The starting design is a helical minibinder of 63 residues, modelled with its first helix lying across strands and loops of a MazF family transcriptional regulator and its third helix touching one of those loops.

Target sequence: MRVVCFYSSNRCQKFGMTRGKTCMNYNRGDIVILPFPFVTRQGAQQKARPALIVSDHSIARRFSDAILVGITSRVPDKLVETEYVIATETPEFRQSGLAKSSVVRCEYAMTIPHDVIAYKLGALPTATMTRIDQKLKTSLGLA

Starting binder: DPLKDDDRDYELMYEMFMEFKKIEAEGGTKEEYRAAYRKYAGEMDAEDLRDIARRELERVLNA

Predicted structure:
């Protein structure tokens, strides 16, 4: 039977195996809503917010999960090198599903099980993801 | 501090989507979808998010 909730890189769940498997497949570039975890001085907390999937789901993964980076609606006065602004007047904003100008924070990366993701709001175009790739490389110290 | 962002509308959206997933999994009715939409989308301030919620309701009612 198709595995509706499991996108297992080990198999089972048979990545891409059934036609209806997964009508809810998530892919790199998707903007999703989930309870995004934060670690503060008061401990670990969660808040429902948008996040960007940056993992490549065409590559087998051990577990049904995704790597996401956080998105915040608080646009700082001065950006750091690991930040990318999705501004309201851009085409990428219009397909993103975001409510207002937002910042993709590539230093706030987490691995989250697939079933924690509530919904896909939208997606970023390939050109935007290419620019975000540079922010991710900077954040991780990659060439 | 990321927890200081005003995420109220995203919280409402999240709750509505989670309830929609539960209704789908349990084989629920169109009225259950409408009730969930009214409960959460009616409280949203952002017009664009309300529109997304409305379009998603329309999709699930017409699926």

The binder's Asp5 and Asp7 form salt bridges within a basic patch made of target Lys47, Arg49 and Arg74. Further along helix 1, Tyr10, Tyr14 and Phe17 cover a largely nonpolar target surface that includes Ile33, Pro35, Pro50 and Tyr119. All structures here are generated by a model, and all effects on binding are predicted from them, not measured.

With the binder substitution p.Lys21Leu, predicted affinity falls. Lys21 hydrogen-bonds to the backbone of target Ile117 and rests against Ala118. A leucine side chain cannot donate that bond, which may matter, but the mutant yields no reliable pose to inspect.

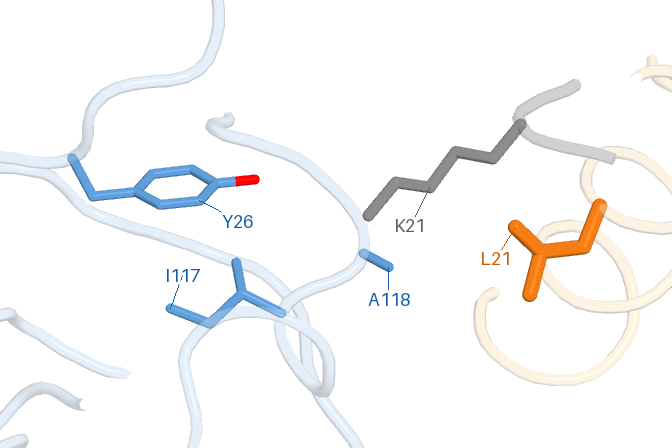
p.Lys21Leu is overlaid on the earlier pose near target Ile117 and Ala118, with the old side chain gray, the new one orange and target residues blue. In every panel, a dashed line is a polar contact in that particular model; only those that persist from model to model count as bonds in the text.

The double mutant p.Pro2Ile/p.Glu11Trp underperforms the start in silico. Originally, Pro2 lies against target Phe38 and Tyr108, and Glu11 hydrogen-bonds to the backbone of target Ala48. The mutant cannot be placed with confidence, and neither substitution can be singled out.

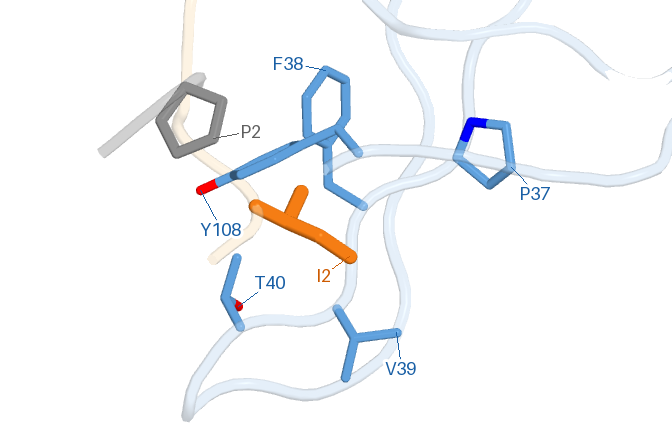
p.Pro2Ile is overlaid on the earlier pose beside target Phe38, Thr40 and Tyr108.

Predicted binding is essentially unchanged by p.Asp1Asn, so the start remains the best design so far. Neither residue holds a steady target contact, although the pose shifts and neighbouring contacts rearrange.

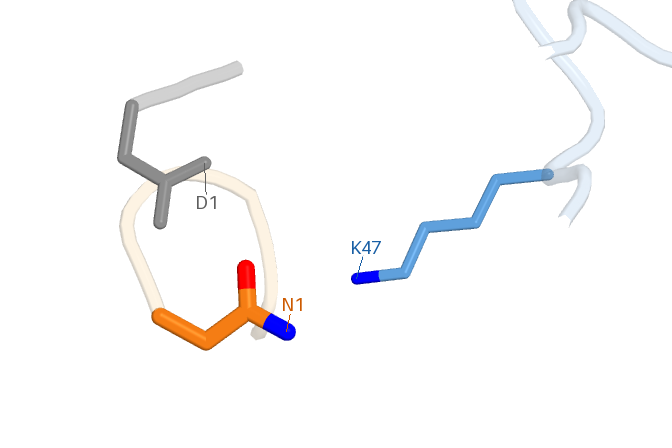
p.Asp1Asn appears near target Lys47, with the old binder overlaid on the new pose.

The substitution p.Asp48Asn brings a large predicted gain and is carried forward. Asp48, in helix 3, has no stable partner, whereas Asn48 hydrogen-bonds to the backbone of target Leu98. The amide is similar in size but uncharged and able to donate a hydrogen bond, which probably suits this loop's backbone better.

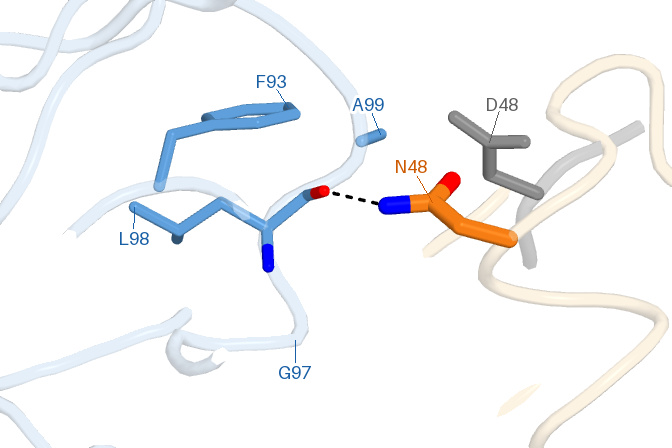
p.Asp48Asn is shown with target Phe93, Gly97, Leu98 and Ala99.

Adding p.Asp45Lys leaves predicted affinity about level, and it is set aside. This binder loop position makes no lasting contact with the target, whichever charge it carries.

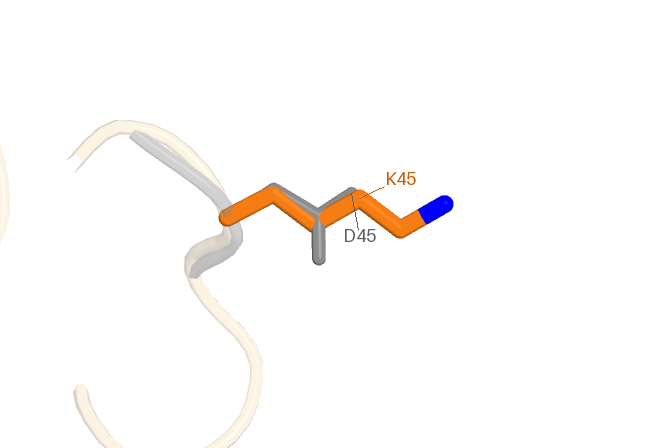
p.Asp45Lys is shown with the old binder overlaid on the new pose and no target residue close enough to draw.

For p.Tyr14Thr/p.Leu49Ala, predicted affinity falls sharply. Tyr14 spans target Ile33, Pro35, Ala48 and Ala118, of which threonine reaches only Ile33. Binder Leu49 rests on target Ala99, which alanine merely grazes, and the pose shifts. Lost nonpolar contact is a likely cost, though the two substitutions cannot be separated.

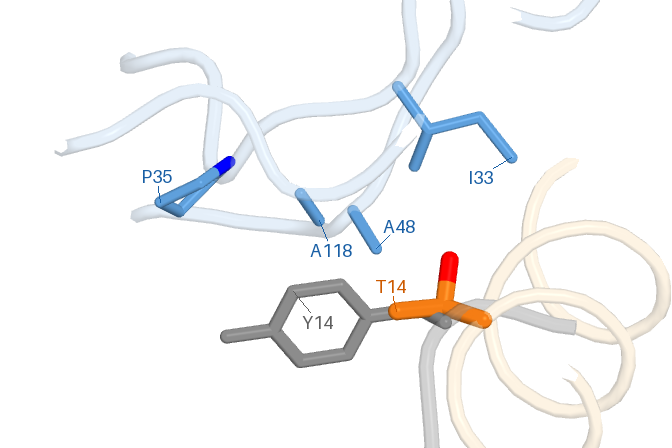
p.Tyr14Thr is shown among target Ile33, Pro35, Ala48 and Ala118.

The p.Phe17Ile mutant is predicted to bind much more tightly and becomes the best design so far. Phe17 touches target Tyr119, while Ile17 meets both Tyr119 and Ala118, suggesting that a compact, branched side chain fits better than a ring. Elsewhere, binder Asp6 gains a salt bridge to target Lys100, and Lys21 exchanges its backbone partner from target Ile117 to Ala118.

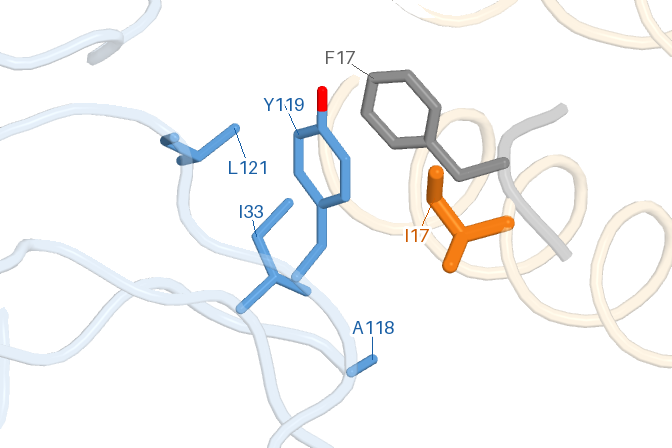
p.Phe17Ile is shown with target Ile33, Ala118, Tyr119 and Leu121.

Against this design, p.Glu11Asp/p.Leu49Phe gives a predicted loss. Asp11 keeps the bond to the backbone of target Ala48 and pairs with target Lys47, while Phe49 reaches target Leu121 as well as Ala99. However, binder Asp7 loses its own salt bridge to that lysine, so the new contacts may come at the expense of old ones.

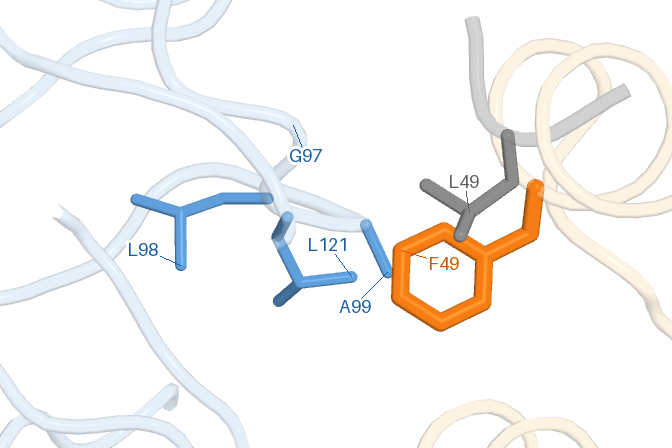
p.Leu49Phe is shown beside target Gly97, Leu98, Ala99 and Leu121.

With p.Lys21Tyr/p.Glu24Trp, predicted binding is reduced. Tyr21 gives up the bond to target Ala118 and meets target Arg11 and Phe15, while Trp24 reaches target Lys14 from a previously unengaged position. The pose shifts and binder Pro2 and Leu3 lose contacts, perhaps offsetting whatever the rings add.

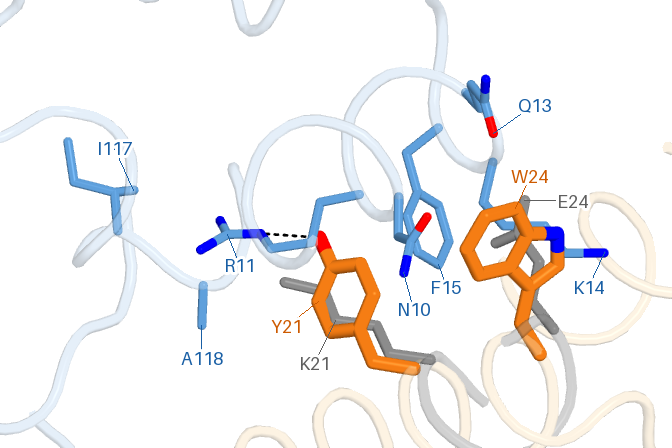
p.Lys21Tyr/p.Glu24Trp is shown with target Arg11, Lys14, Phe15 and Ala118.

The p.Asp6Ala mutant performs about as well in silico as the best design so far and is not retained. A salt bridge to target Lys100 becomes a simple packing contact in a shifted pose, so that charge pair appears dispensable.

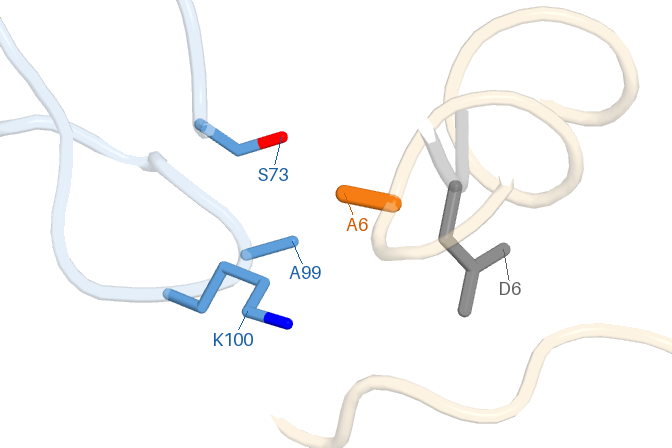
p.Asp6Ala is shown near target Ser73, Ala99 and Lys100.

When two of these substitutions are combined as p.Asp6Ala/p.Asp45Lys, predicted affinity rises, and both are kept. Ala6 again leans on target Lys100, and Lys45 still has no steady partner. In the shifted pose, binder Leu3 settles against target Ser73 and Arg74, and Tyr10 regains target Ile33. Neither substitution helps alone, and the contacts do not clearly explain why the pair does.

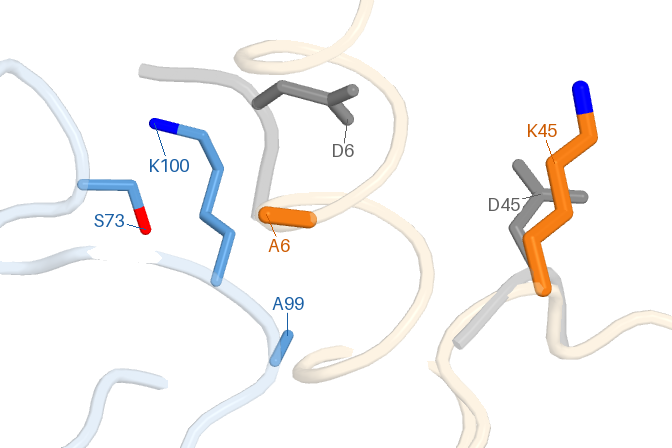
p.Asp6Ala/p.Asp45Lys is shown with target Ser73, Ala99 and Lys100, the old binder overlaid on the new pose.

On this background, p.Ala46Val/p.Asn48Leu underperforms by a wide margin in silico. Binder loop residue 46 touches target Ala99 either way. Leu48 reaches target Phe93 but lacks asparagine's contact with Gly97 and its bond to the Leu98 backbone. Losing that bond is a plausible cause, although valine may contribute.

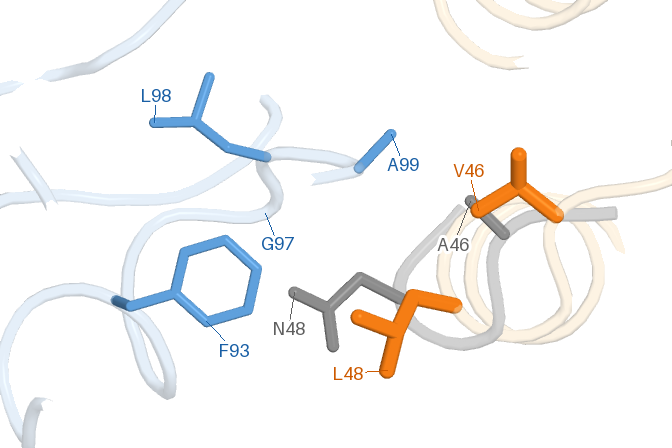
p.Ala46Val/p.Asn48Leu is shown with target Phe93, Gly97, Leu98 and Ala99.

The substitution p.Tyr10Trp produces a large predicted loss. Tryptophan keeps the contacts with target Ile33, Pro50 and Ala99 and adds Leu98 and Leu121, but tyrosine's hydrogen bond to the Ala99 backbone disappears. Binder Glu11 also loses a salt bridge to target Arg49. A larger ring apparently cannot make up for a well-placed hydroxyl.

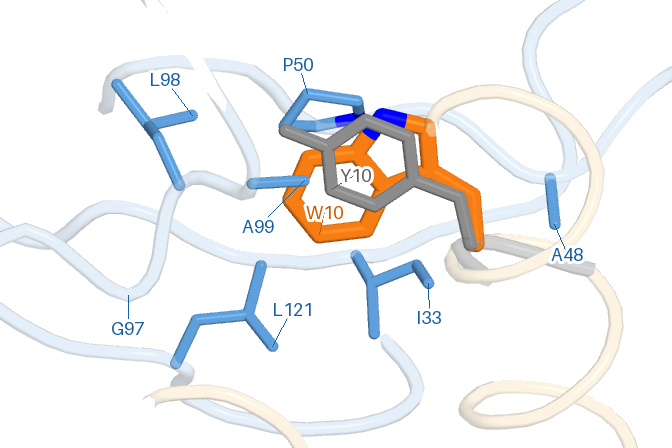
p.Tyr10Trp is shown among target Ile33, Pro50, Leu98, Ala99 and Leu121.

The p.Glu11Pro/p.Asn48Trp mutant is predicted to bind far more weakly. Pro11 only brushes target Ala48, cannot pair with target Arg49, and may distort helix 1. Trp48 bonds to the backbone of target Gly97 instead of Leu98, and the pose shifts. Either substitution could be responsible.

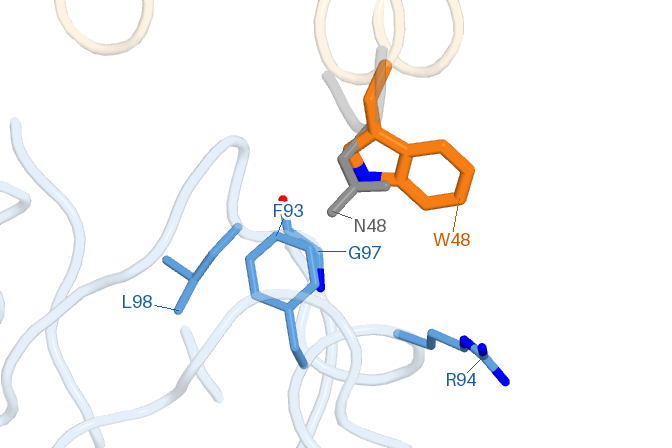
p.Asn48Trp is shown near target Phe93, Arg94, Gly97 and Leu98.

With p.Ile52Tyr, predicted affinity falls steeply. Both side chains reach from helix 3 to target Gly97, Tyr119 and Leu121, but the mutant loses hydrogen bonds from binder Lys21 to target Ala118 and from binder Glu56 to target Tyr119. The bulkier ring may disturb the fit of its neighbours.

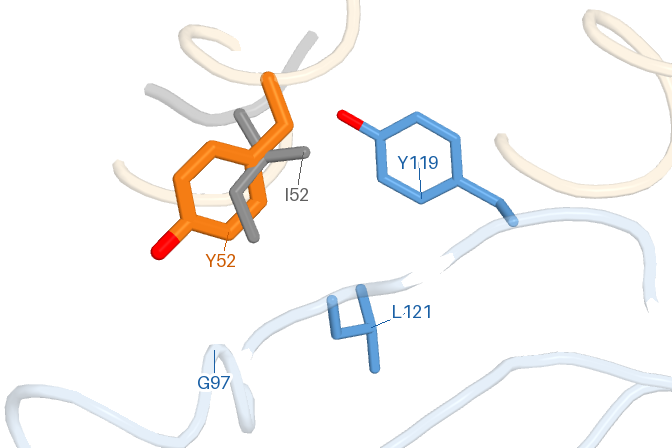
p.Ile52Tyr is shown against target Gly97, Tyr119 and Leu121.

On its own, p.Asn48Trp greatly reduces predicted binding. Here tryptophan preserves the bond to the target Leu98 backbone and spreads across Phe93, Gly97, Leu98 and Ala99, yet binder Ile52 loses touch with target Gly97 and Leu121. The hydrogen bond therefore seems insufficient unless the side chain is also small.

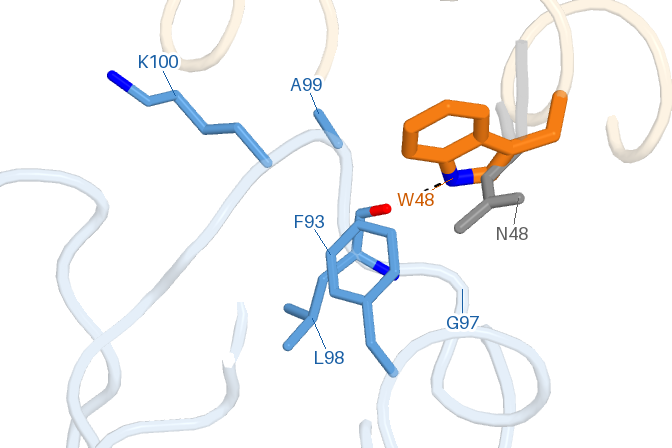
p.Asn48Trp is shown with target Phe93 and the loop from Gly97 to Lys100.

For p.Leu49Thr, the result is a large predicted loss. Threonine still touches target Ala99, but binder Asp7 and Glu11 both lose their salt bridges to target Arg49. The local contact does not explain this, though leucine's size and nonpolar shape may help seat the binder as a whole.

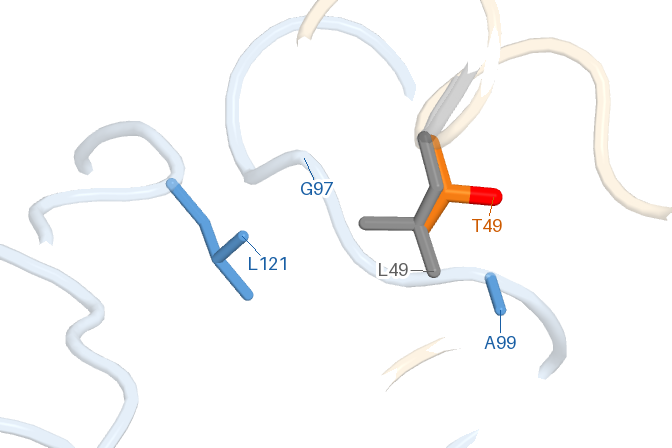
p.Leu49Thr is shown beside target Gly97, Ala99 and Leu121.

The best design overall carries p.Asp6Ala/p.Phe17Ile/p.Asp45Lys/p.Asp48Asn. Its interface is modelled with confidence, and its predicted binding is greatly improved over the start.

Final binder: DPLKDADRDYELMYEMIMEFKKIEAEGGTKEEYRAAYRKYAGEMKAENLRDIARRELERVLNA

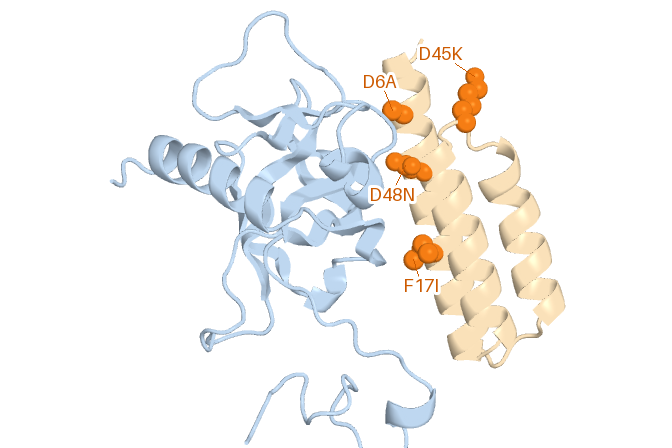
The final complex shows the target in pale blue and the binder in pale orange, with side chains that differ from the start as orange spheres.

Against this target, the predictions favor a binder that combines closely fitted nonpolar side chains with hydrogen bonds to the target backbone. On helix 1, this means Tyr10 bonding to target Ala99, a broad ring at position 14 over target Pro35 and Ala48, a branched Ile17 against target Ala118 and Tyr119, and Lys21 reaching the nearby backbone. Acidic residues at binder positions 7 and 11 complement target Arg49, while the binder's Ala6 and Lys45 help only together.

On helix 3, the predictions favor a small, neutral amide at position 48, bonded to target Leu98, supported by aliphatic Leu49 and Ile52. They disfavor larger aromatic rings at binder positions 10, 48 and 52, threonine at 49 and leucine at 21. Touching more of the target brings no reliable predicted gain when it displaces contacts already in place.